Fitting an antibody to a RelE/ParE family toxin

How do you grip a surface where greasy and charged side chains sit next to one another? Covering the first kind releases water, but covering the second is costly unless you supply a partner. That is the problem posed by our target, a RelE/ParE family toxin from a type II toxin-antitoxin system of Sporolactobacillus. All structures and outcomes here are model predictions, and experiments might show something different.

Here is the target: MIISISPMAQVDLKEIKKYIESELENSEAAINTITKITKSIHRLSEFPDSGALLSSKASIQIDCRFLIVGSYFVFYRHERDHIYVLRVLYGRRDYMKILFGDSHNNS

And here is the starting antibody Fv: VH: EVQLVESGGGLVQPGGSLRLSCAASGFTISDYDMNWVRQAPGKGLEWVGFIRSEAEGGTTEYSTSVKGRFTISRDNSKNTLYLQMNSLRAEDTAVYYCARSKMAAIFAFWGQGTLVTVSS VL: DIQMTQSPSSLSASVGDRVTITCRASSSILNLHWYQQKPGKAPKLLIYDASNLQSGVPSRFSGSGSGTDYTLTISSLQPEDFATYYCQQGDSTPLTFGQGTKLEIK

Predicted structure:
């Protein structure tokens, strides 16, 4: 099972780390949060369909799933022997707009 | 260091208008969601509304209690947040705080507040 | 809209006591934060995302919970802990606070 983290998801993770580390002034919490998220992503190699289907929430035909890790959603797709992590976002209600909007991140 | 300083509070009659300012320093306001939170005397905290960061589209949302009467805006060249309050009512009497947020709507930085009194 | 209900509305306790304040959301949430407010001052962030202690906050403060039920605990009450405490959900607009819990020192 191959796990690929998209460029946008990599930016998402860096922004989460930077926010907790710099603005909340808590480097230990930042490391712990990123570690929890990355461990949950790595578990997808054994349990690729463990995330909930996003299509059940949005009435649209998207083969997209999400994991909940604390206060964060990890959005991904599973295709054959690949897992594509799309985004890592706070649990905002408008995540459909974020996921399917343009490339400069959440109009 | 991050600082937020509200100003423009005062006494105003019902039906009147008032504009509050929140001068920000130590950060660029367009990079953050900027919020107004109010507290009536002896009461709890109430979120008034926010303007999203530019990256999030710069759009506004409001609580139902103020929607249609209050307008949030910012002036990036002055690094200042505004709250335009129209059709003021007695129940709008409160201390008004500005607060910065980004991810998960965590309010780690607050201004000192400015008092608005709506009275005949 | 997500309503936040705190319990109790007020309490009195002695220095050294363990106190617990609860917060219930009207629907399941992910982003729950706790604030302390002293008279005449702006609120101060204590705990974010249910259990993360903000920098500079004493370790006697702790938070727990998930879904709809959350708690703030002060393990050994100090005189400077006299304040009103608020929970706040950050999941969806309108953002909402609990009605507050006033903590008085006997």
């Amino acid at each position: 099972m191959i796990i690929s983290i998209s460029p946008m998801a990599q930016v998402d993770l860096k922004e989460i780390k930077k926010y907790i580390e710099s603005e909340l002034e808590n480097s230990e919490a930042a490391i712990n949060t990123i570690t929890k998220i990355t461990k949950s992503i790595h578990r997808l190699s054994e349990f690729p369909d463990s995330g909930a289907l996003l299509s059940s929430k949005a009435s649209i035909q998207i083969d997209c799933r999400f994991l909940i890790v604390g206060s964060y959603f990890v959005f991904y797709r599973h295709e054959r022997d690949h897992i594509y992590v799309l985004r890592v976002l706070y649990g905002r209600r408008d995540y459909m707009k974020i996921l399917f909007g343009d490339s400069h991140n959440n109009s | 260091e991050v600082q937020l300083v509200e100003s423009g509070g005062g006494l105003v009659q019902p039906g009147g208008s008032l504009r509050l300012s929140c001068a920000a320093s130590g950060f660029t306001i367009s990079d953050y969601d900027m919020n107004w939170v109010r507290q009536a005397p002896g009461k709890g905290l109430e979120w008034v509304g926010f303007i999203r960061s530019e990256a999030e589209g710069g759009t506004t949302e409001y609580s139902t209690s103020v929607k249609g009467r209050f307008t949030i805006s910012r002036d990036n060249s002055k690094n200042t947040l505004y709250l335009q309050m129209n059709s003021l009512r007695a129940e709008d009497t409160a201390v008004y705080y500005c607060a910065r947020s980004k991810m998960a709507a965590i309010f780690a930085f607050w201004g000192q507040g400015t008092l608005v009194t709506v009275s005949s | 809209d997500i309503q936040m209900t705190q319990s109790p509305s007020s309490l009195s306790a002695s220095v050294g006591d363990r106190v617990t304040i609860t917060c219930r959301a009207s629907s399941s949430i992910l982003n729950l934060h706790w604030y302390q407010q002293k008279p005449g001052k702006a609120p101060k962030l204590l705990i974010y995302d249910a259990s993360n202690l903000q920098s500079g906050v004493p370790s006697r403060f702790s938070g727990s919970g998930s879904g709809t039920d959350y708690t703030l605990t002060i393990s050994s009450l100090q005189p400077e802990d006299f304040a009103t405490y608020y929970c706040q959900q950050g999941d969806s607009t309108p953002l909402t606070f609990g009605q507050g819990t006033k903590l008085e020192i006997k």

Numbering runs sequentially along each chain, not by an antibody scheme. Binder residues carry the label VH or VL, and unlabelled residues are the target's. Each variant is made from the parent, the best design so far.

At the outset, VH Met103 in CDR-H3 lies against Glu15, Ile16, Tyr19 and Tyr90, while VH Arg100 pairs with Glu23. CDR-H1 and CDR-H2 form salt bridges to Arg92 and Asp94, and the VL loops reach Asn26, Ser71 and Arg93.

Think of arginine in place of VH Tyr32, with asparagine in place of VL Asp49, as a large predicted downgrade to binding. In the parent, the tyrosine grazes Glu23 and the CDR-L2 aspartate hydrogen-bonds to Ser71. The variant has no reliable pose, so we cannot say which mutation is responsible.

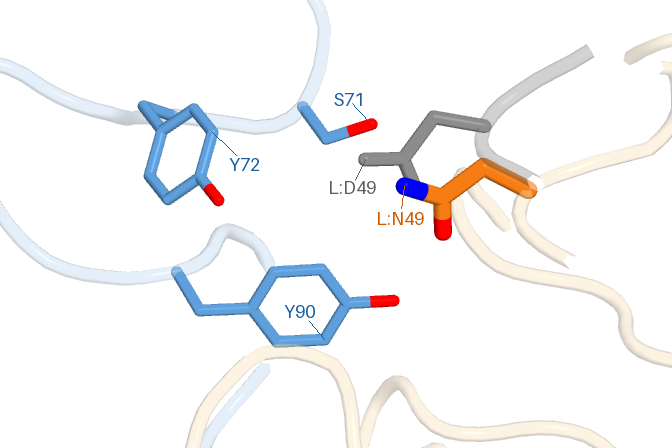
Asparagine in place of VL Asp49 near Ser71, Tyr72 and Tyr90, with the old side chain gray, the new one orange and the target's residues blue. Each close-up shows one of several predicted models, with close polar atoms joined by dashes; the discussion ignores those that don't recur across predictions.

Now take tyrosine in place of VH Arg52, isoleucine in place of VH Glu56 and aspartate in place of VH Ala104: predicted binding is weaker than the parent's. The salt bridges from CDR-H2 to Asp94 and Arg92 lose their charged side chains, and a charge replaces a methyl group that rested on Tyr90. Either could hurt, but this pose too is uncertain.

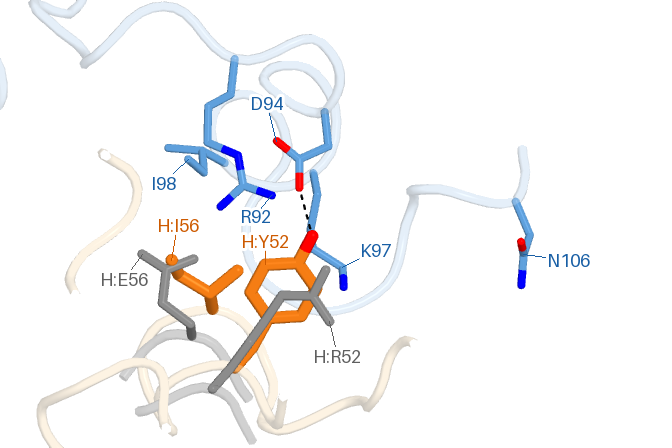
Tyrosine in place of VH Arg52 and isoleucine in place of VH Glu56, with Arg92, Asp94 and Lys97.

If glutamine goes in place of VL Leu53, the parent is predicted to be matched as a binder. A backbone hydrogen bond from this CDR-L2 position to Asn26 fades, while VL Ser55 gains one to the backbone of Glu25. The exchange may simply balance, and we keep the parent.

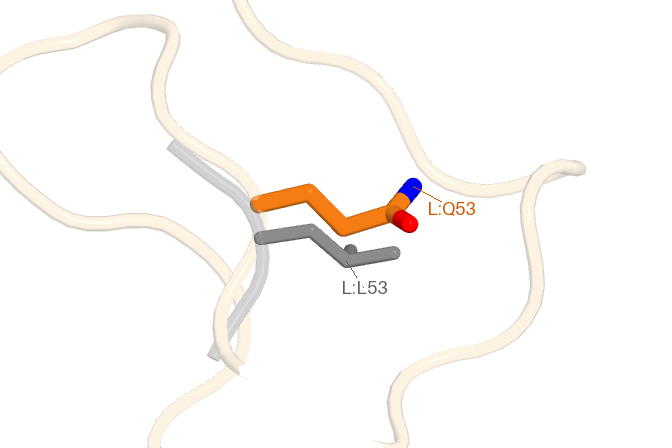
Glutamine in place of VL Leu53, with no target residue near enough to draw.

So, threonine in place of VL Asn31 versus the parent: the variant is predicted to bind tighter. This CDR-L1 residue trades a hydrogen bond to Ser71 for packing against it, and VL Gln54 leaves Leu24. Perhaps a close fit is worth more here than that particular bond. This becomes the parent.

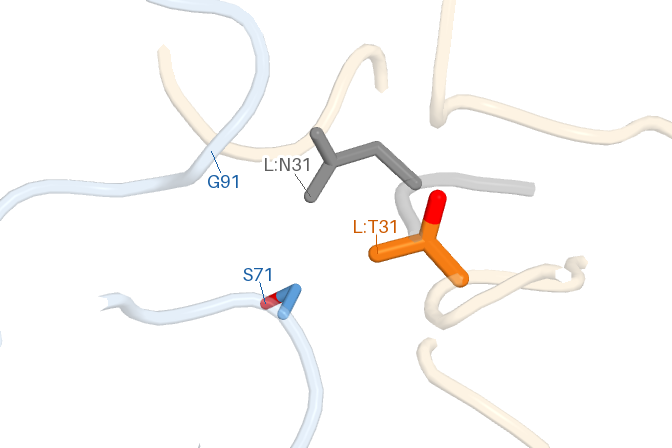
Threonine in place of VL Asn31, beside Ser71 and Gly91.

One would expect the variant with tyrosine in place of VH Phe50 to bind about as tightly as the parent. The CDR-H2 phenylalanine only brushes Arg92, and the tyrosine has no lasting contact. VL Asp49 gains a hold on Tyr90 and VL Asp91 on Arg92, with no evident net benefit. The parent stays.

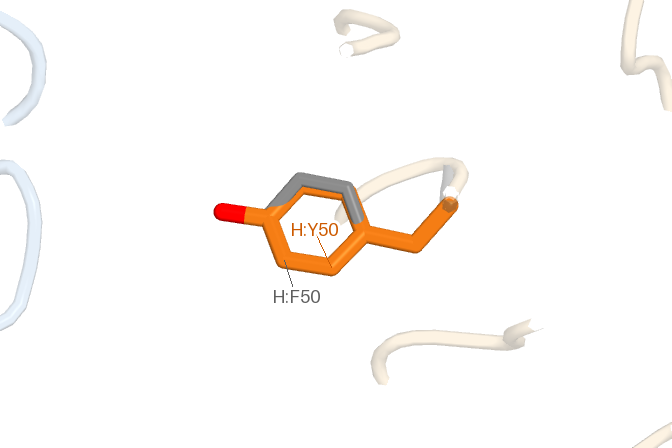
Tyrosine in place of VH Phe50, with the old binder overlaid on the new pose and no target residue near enough to draw.

With threonine in place of VH Ser101, glutamine in place of VL Thr31 and phenylalanine in place of VL Asp91, binding is expected to increase. The CDR-L3 aspartate hardly met Arg92, whereas the ring lies along Gly91, Arg92 and Arg93, and its backbone bonds to that of Arg93. The glutamine reaches Tyr90 and hydrogen-bonds to the backbone of Gly91, while VH Thr101 makes no steady contact. The VL mutations are the likelier contributors, though none is isolated. All three carry forward.

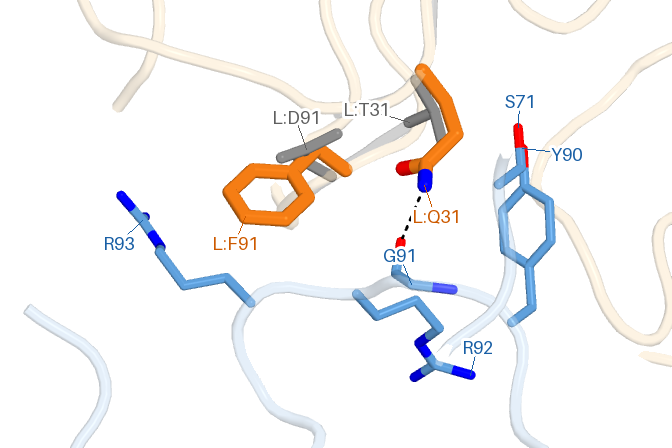
Phenylalanine in place of VL Asp91 and glutamine in place of VL Thr31, with Ser71 and Tyr90 through Arg93, and the old binder overlaid on the new pose.

Think of phenylalanine in place of VH Tyr32, methionine in place of VH Arg52 and serine in place of VH Ala108 as a predicted downgrade. The serine adds a hydrogen bond to Glu23, the methionine removes a like charge near Lys97, and the ring still just skims Glu23. VH Glu61 does come near the similarly charged Asp94, but the contacts offer no clear explanation.

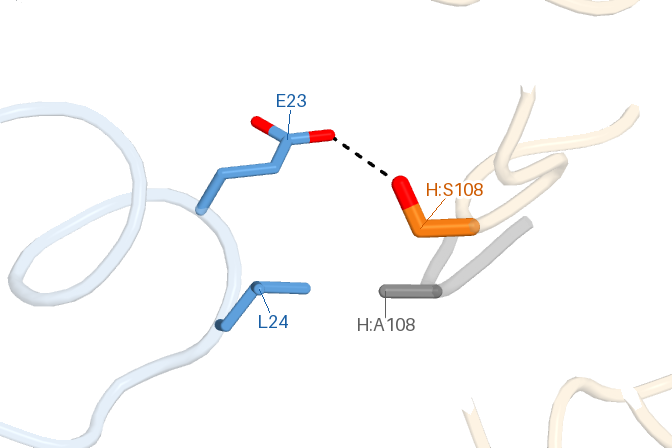
Serine in place of VH Ala108, with Glu23 and Leu24.

For lysine in place of VH Arg100, with asparagine in place of VL Phe91, predicted binding is far weaker than the parent's. The lysine preserves the salt bridge to Glu23, but the asparagine scarcely reaches Gly91 through Arg93, and the backbone bond goes. That points toward the missing ring, without clearing the lysine.

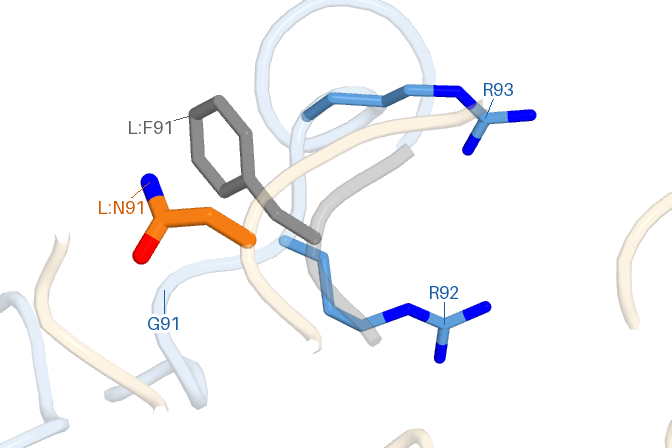
Asparagine in place of VL Phe91, with Gly91, Arg92 and Arg93.

If we put valine in place of VL Leu30, histidine in place of VL Gln31 and phenylalanine in place of VL Leu53, the parent is predicted to be much the better binder. The shorter valine loses Phe73, and VL Asp49 loses its hydrogen bond to Tyr90. Yet histidine keeps the glutamine's contacts, and position 53 gains a backbone bond to Asn26, so the size of the drop is only partly explained.

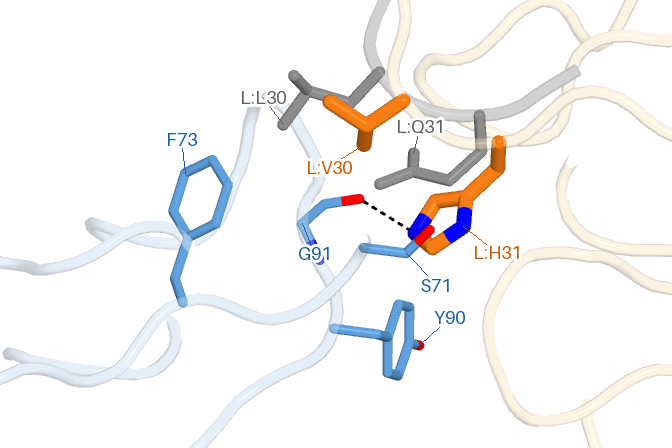
Histidine in place of VL Gln31 and valine in place of VL Leu30, with Ser71, Phe73, Tyr90 and Gly91.

So, asparagine in place of VH Met103 and tyrosine in place of VL Phe91 versus the parent: they are predicted to bind about the same. Tyrosine reproduces the phenylalanine's contacts, suggesting that either ring serves. The asparagine gives up the methionine's packing, a loss perhaps offset by VH Arg52 pairing with Asp94 and VL Leu30 reaching Ile68. The parent stays.

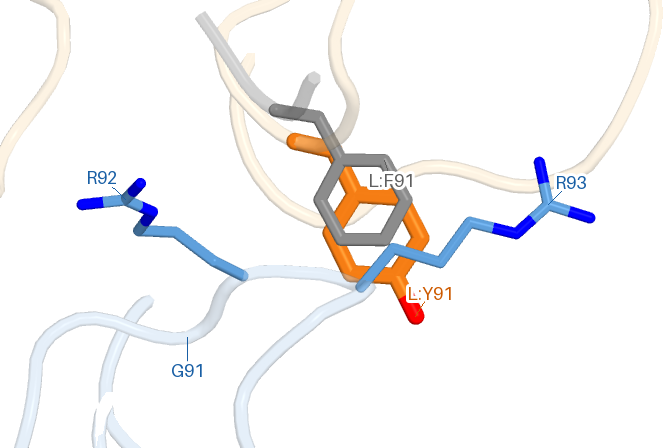
Tyrosine in place of VL Phe91, with Gly91, Arg92 and Arg93.

One would expect arginine in place of VH Lys102, proline in place of VL Ser55 and arginine in place of VL Ser92 to weaken binding. VH Arg102 gains a salt bridge to Glu15 but gives up packing on Tyr19, and the proline meets Asn26. VL Arg92 loses the serine's hydrogen bond and packing with Arg93, plausibly through repulsion. The new salt bridge does not rescue the combination.

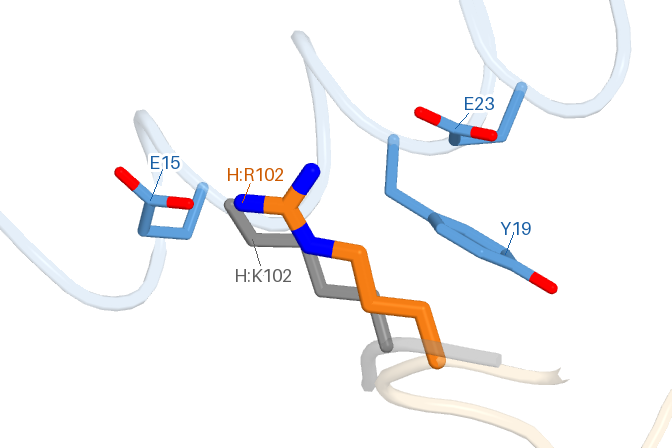
Arginine in place of VH Lys102, with Glu15, Tyr19 and Glu23.

Once we consider glutamine in place of VH Arg100 and valine in place of VH Ala104, binding is expected to decrease. The neutral glutamine loses the salt bridge to Glu23. Valine still touches Tyr19 and Tyr90 and adds a backbone bond to the latter, but VH Met103 leaves both rings and VH Ile106 leaves Leu24. Lost charge and crowding may both contribute.

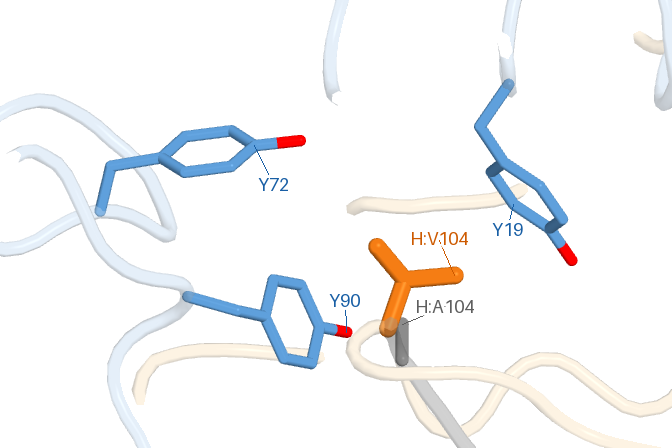
Valine in place of VH Ala104, with Tyr19, Tyr72 and Tyr90.

Think of valine in place of VH Ile106 as a predicted downgrade to binding. Isoleucine rests against Leu24, while valine, one carbon shorter, only grazes it and Tyr19. With nothing else mutated, lost hydrophobic reach is the natural reading.

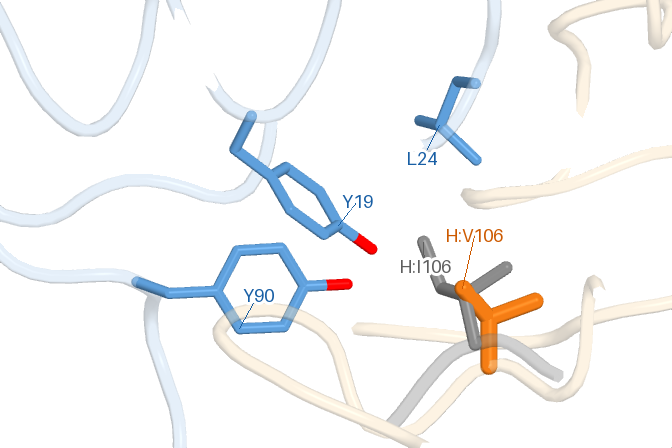
Valine in place of VH Ile106, with Tyr19, Leu24 and Tyr90.

Take tyrosine in place of VH Phe50, phenylalanine in place of VH Met103 and proline in place of VH Ala105: predicted binding is stronger than the parent's. VH Phe103 covers the same patch as the methionine and adds a backbone bond to Arg92. Proline settles against Tyr90, which alanine hardly touched, and may stiffen the loop. Salt bridges to Arg92 and Asp94 also return. The tyrosine was neutral alone in an earlier parent, so the CDR-H3 pair probably matters more. All three carry forward.

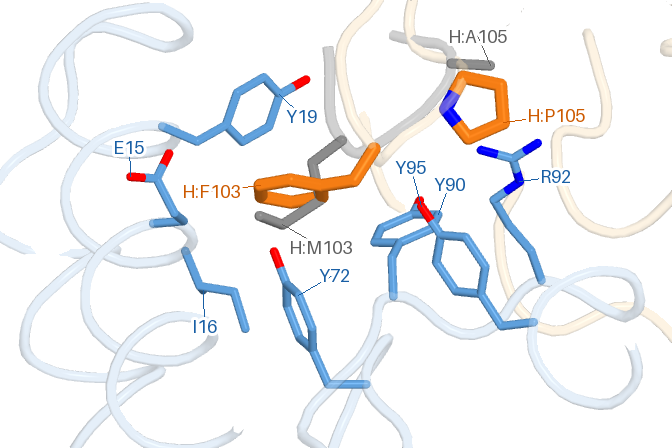
Phenylalanine in place of VH Met103 and proline in place of VH Ala105, with Glu15, Ile16, Tyr19, Tyr90 and Arg92.

If lysine goes in place of VH Ala108 and lysine in place of VL Leu95, the parent is predicted to be outperformed. Where alanine made no lasting contact, VH Lys108 forms a salt bridge to Glu25 and a hydrogen bond to the backbone of Glu23. VL Ser27 gains a bond to Arg93, though the bridges to Arg92 and Asp94 drop out. VL position 95 has no steady contact either way, so VH Lys108 is the likelier cause. Both are kept.

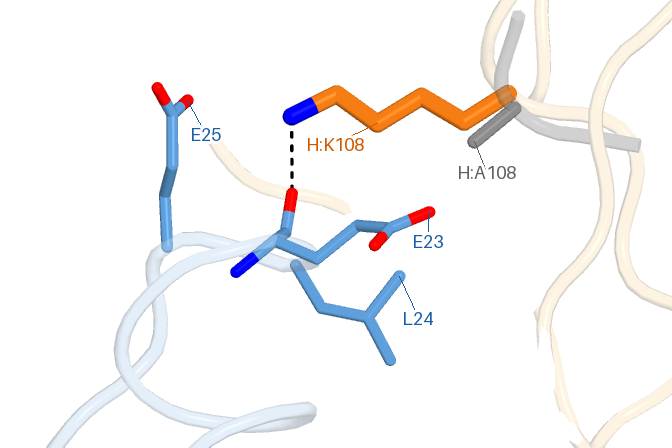
Lysine in place of VH Ala108, with Glu23, Leu24 and Glu25.

So, histidine in place of VH Tyr32, aspartate in place of VL Leu30 and serine in place of VL Gln31 versus the parent: the variant is predicted to bind far more weakly. Aspartate abandons the leucine's packing on Ile68, Ser71 and Phe73, a mostly greasy patch ill suited to a charge. Serine bonds to Tyr90 but misses the backbones of Ser71 and Gly91, and VL Phe91 loosens too. The histidine stays peripheral, so I suspect CDR-L1.

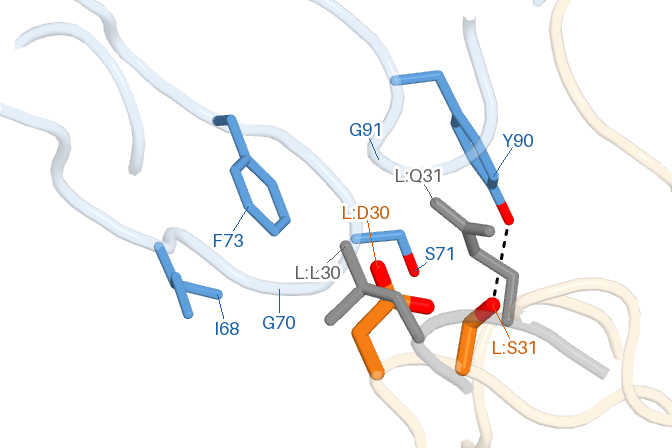
Aspartate in place of VL Leu30 and serine in place of VL Gln31, with Ile68, Ser71, Phe73, Tyr90 and Gly91.

One would expect arginine in place of VH Phe109, glycine in place of VL Phe91 and threonine in place of VL Ser92 to weaken binding. The arginine exchanges packing on Glu23 for a salt bridge to Glu25. Glycine and threonine largely let go of Gly91 through Arg93, and VL Leu30 slips off Ile68 and Ser71. Again, removing the VL ring accompanies a loss.

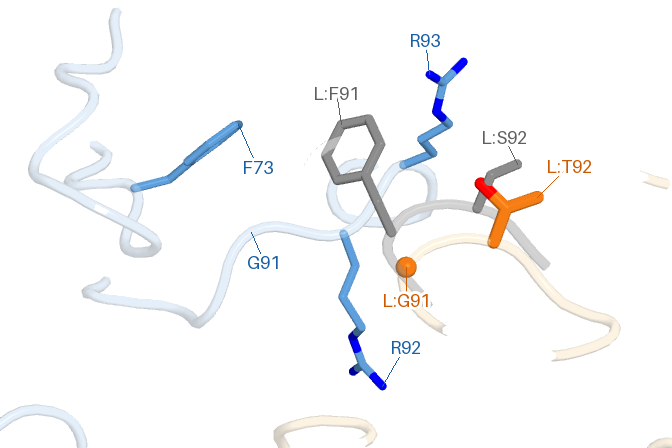
Glycine in place of VL Phe91 and threonine in place of VL Ser92, with Phe73, Gly91, Arg92 and Arg93.

With isoleucine in place of VH Pro105, binding is expected to decrease. Packing shifts from Tyr90 to Arg92, and VL Ser27 loses Arg93, although VH Ile106 regains Leu24. This lone mutation suggests that proline offers a fit or rigidity that a larger greasy side chain does not.

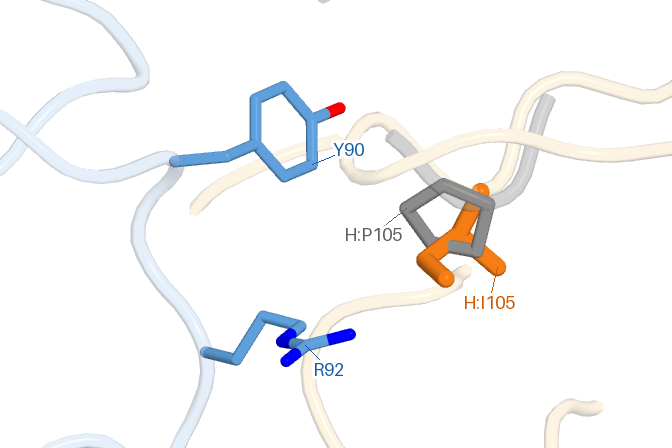
Isoleucine in place of VH Pro105, with Tyr90 and Arg92.

The best design therefore carries VH Tyr50, Thr101, Phe103, Pro105 and Lys108, with VL Gln31, Phe91 and Lys95. It is predicted to bind far better than the start, and its modelled interface is confident.

Here is its sequence: VH: EVQLVESGGGLVQPGGSLRLSCAASGFTISDYDMNWVRQAPGKGLEWVGYIRSEAEGGTTEYSTSVKGRFTISRDNSKNTLYLQMNSLRAEDTAVYYCARTKFAPIFKFWGQGTLVTVSS VL: DIQMTQSPSSLSASVGDRVTITCRASSSILQLHWYQQKPGKAPKLLIYDASNLQSGVPSRFSGSGSGTDYTLTISSLQPEDFATYYCQQGFSTPKTFGQGTKLEIK

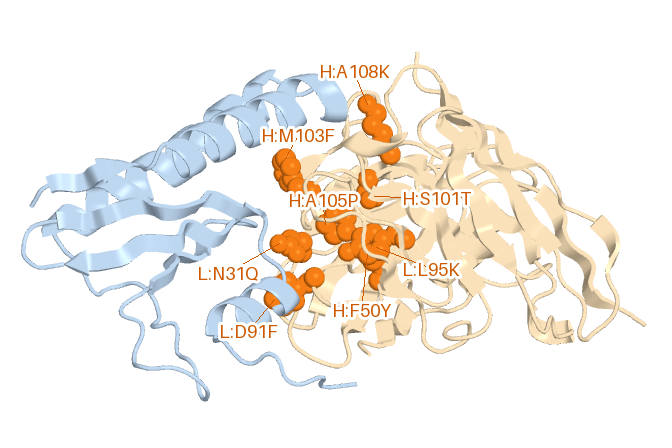
The final complex, with the target pale blue, the binder pale orange and side chains that differ from the start as orange spheres.

What does this target want? Around Tyr19 and Tyr90, the predictions favor a snug CDR-H3, with phenylalanine at VH 103, a small alanine at VH 104 and proline at VH 105, although position 103 tolerated asparagine in one combination. Isoleucine beats valine at VH 106. At the acidic edge they favor positive charge, with VH Arg100 facing Glu23 and VH Lys108 facing Glu25.

On the VL side, they favor an aromatic ring at 91 along Gly91 through Arg93, serine at 92, leucine at 30 against Ile68 and Phe73, and glutamine at 31 reaching the target's backbone. Much of this rests on combined mutations, so individual shares remain uncertain. The predictions argue against shrinking these packing residues, placing a negative charge on the greasy patches or a positive one beside Arg93, and giving up close packing merely to add a salt bridge.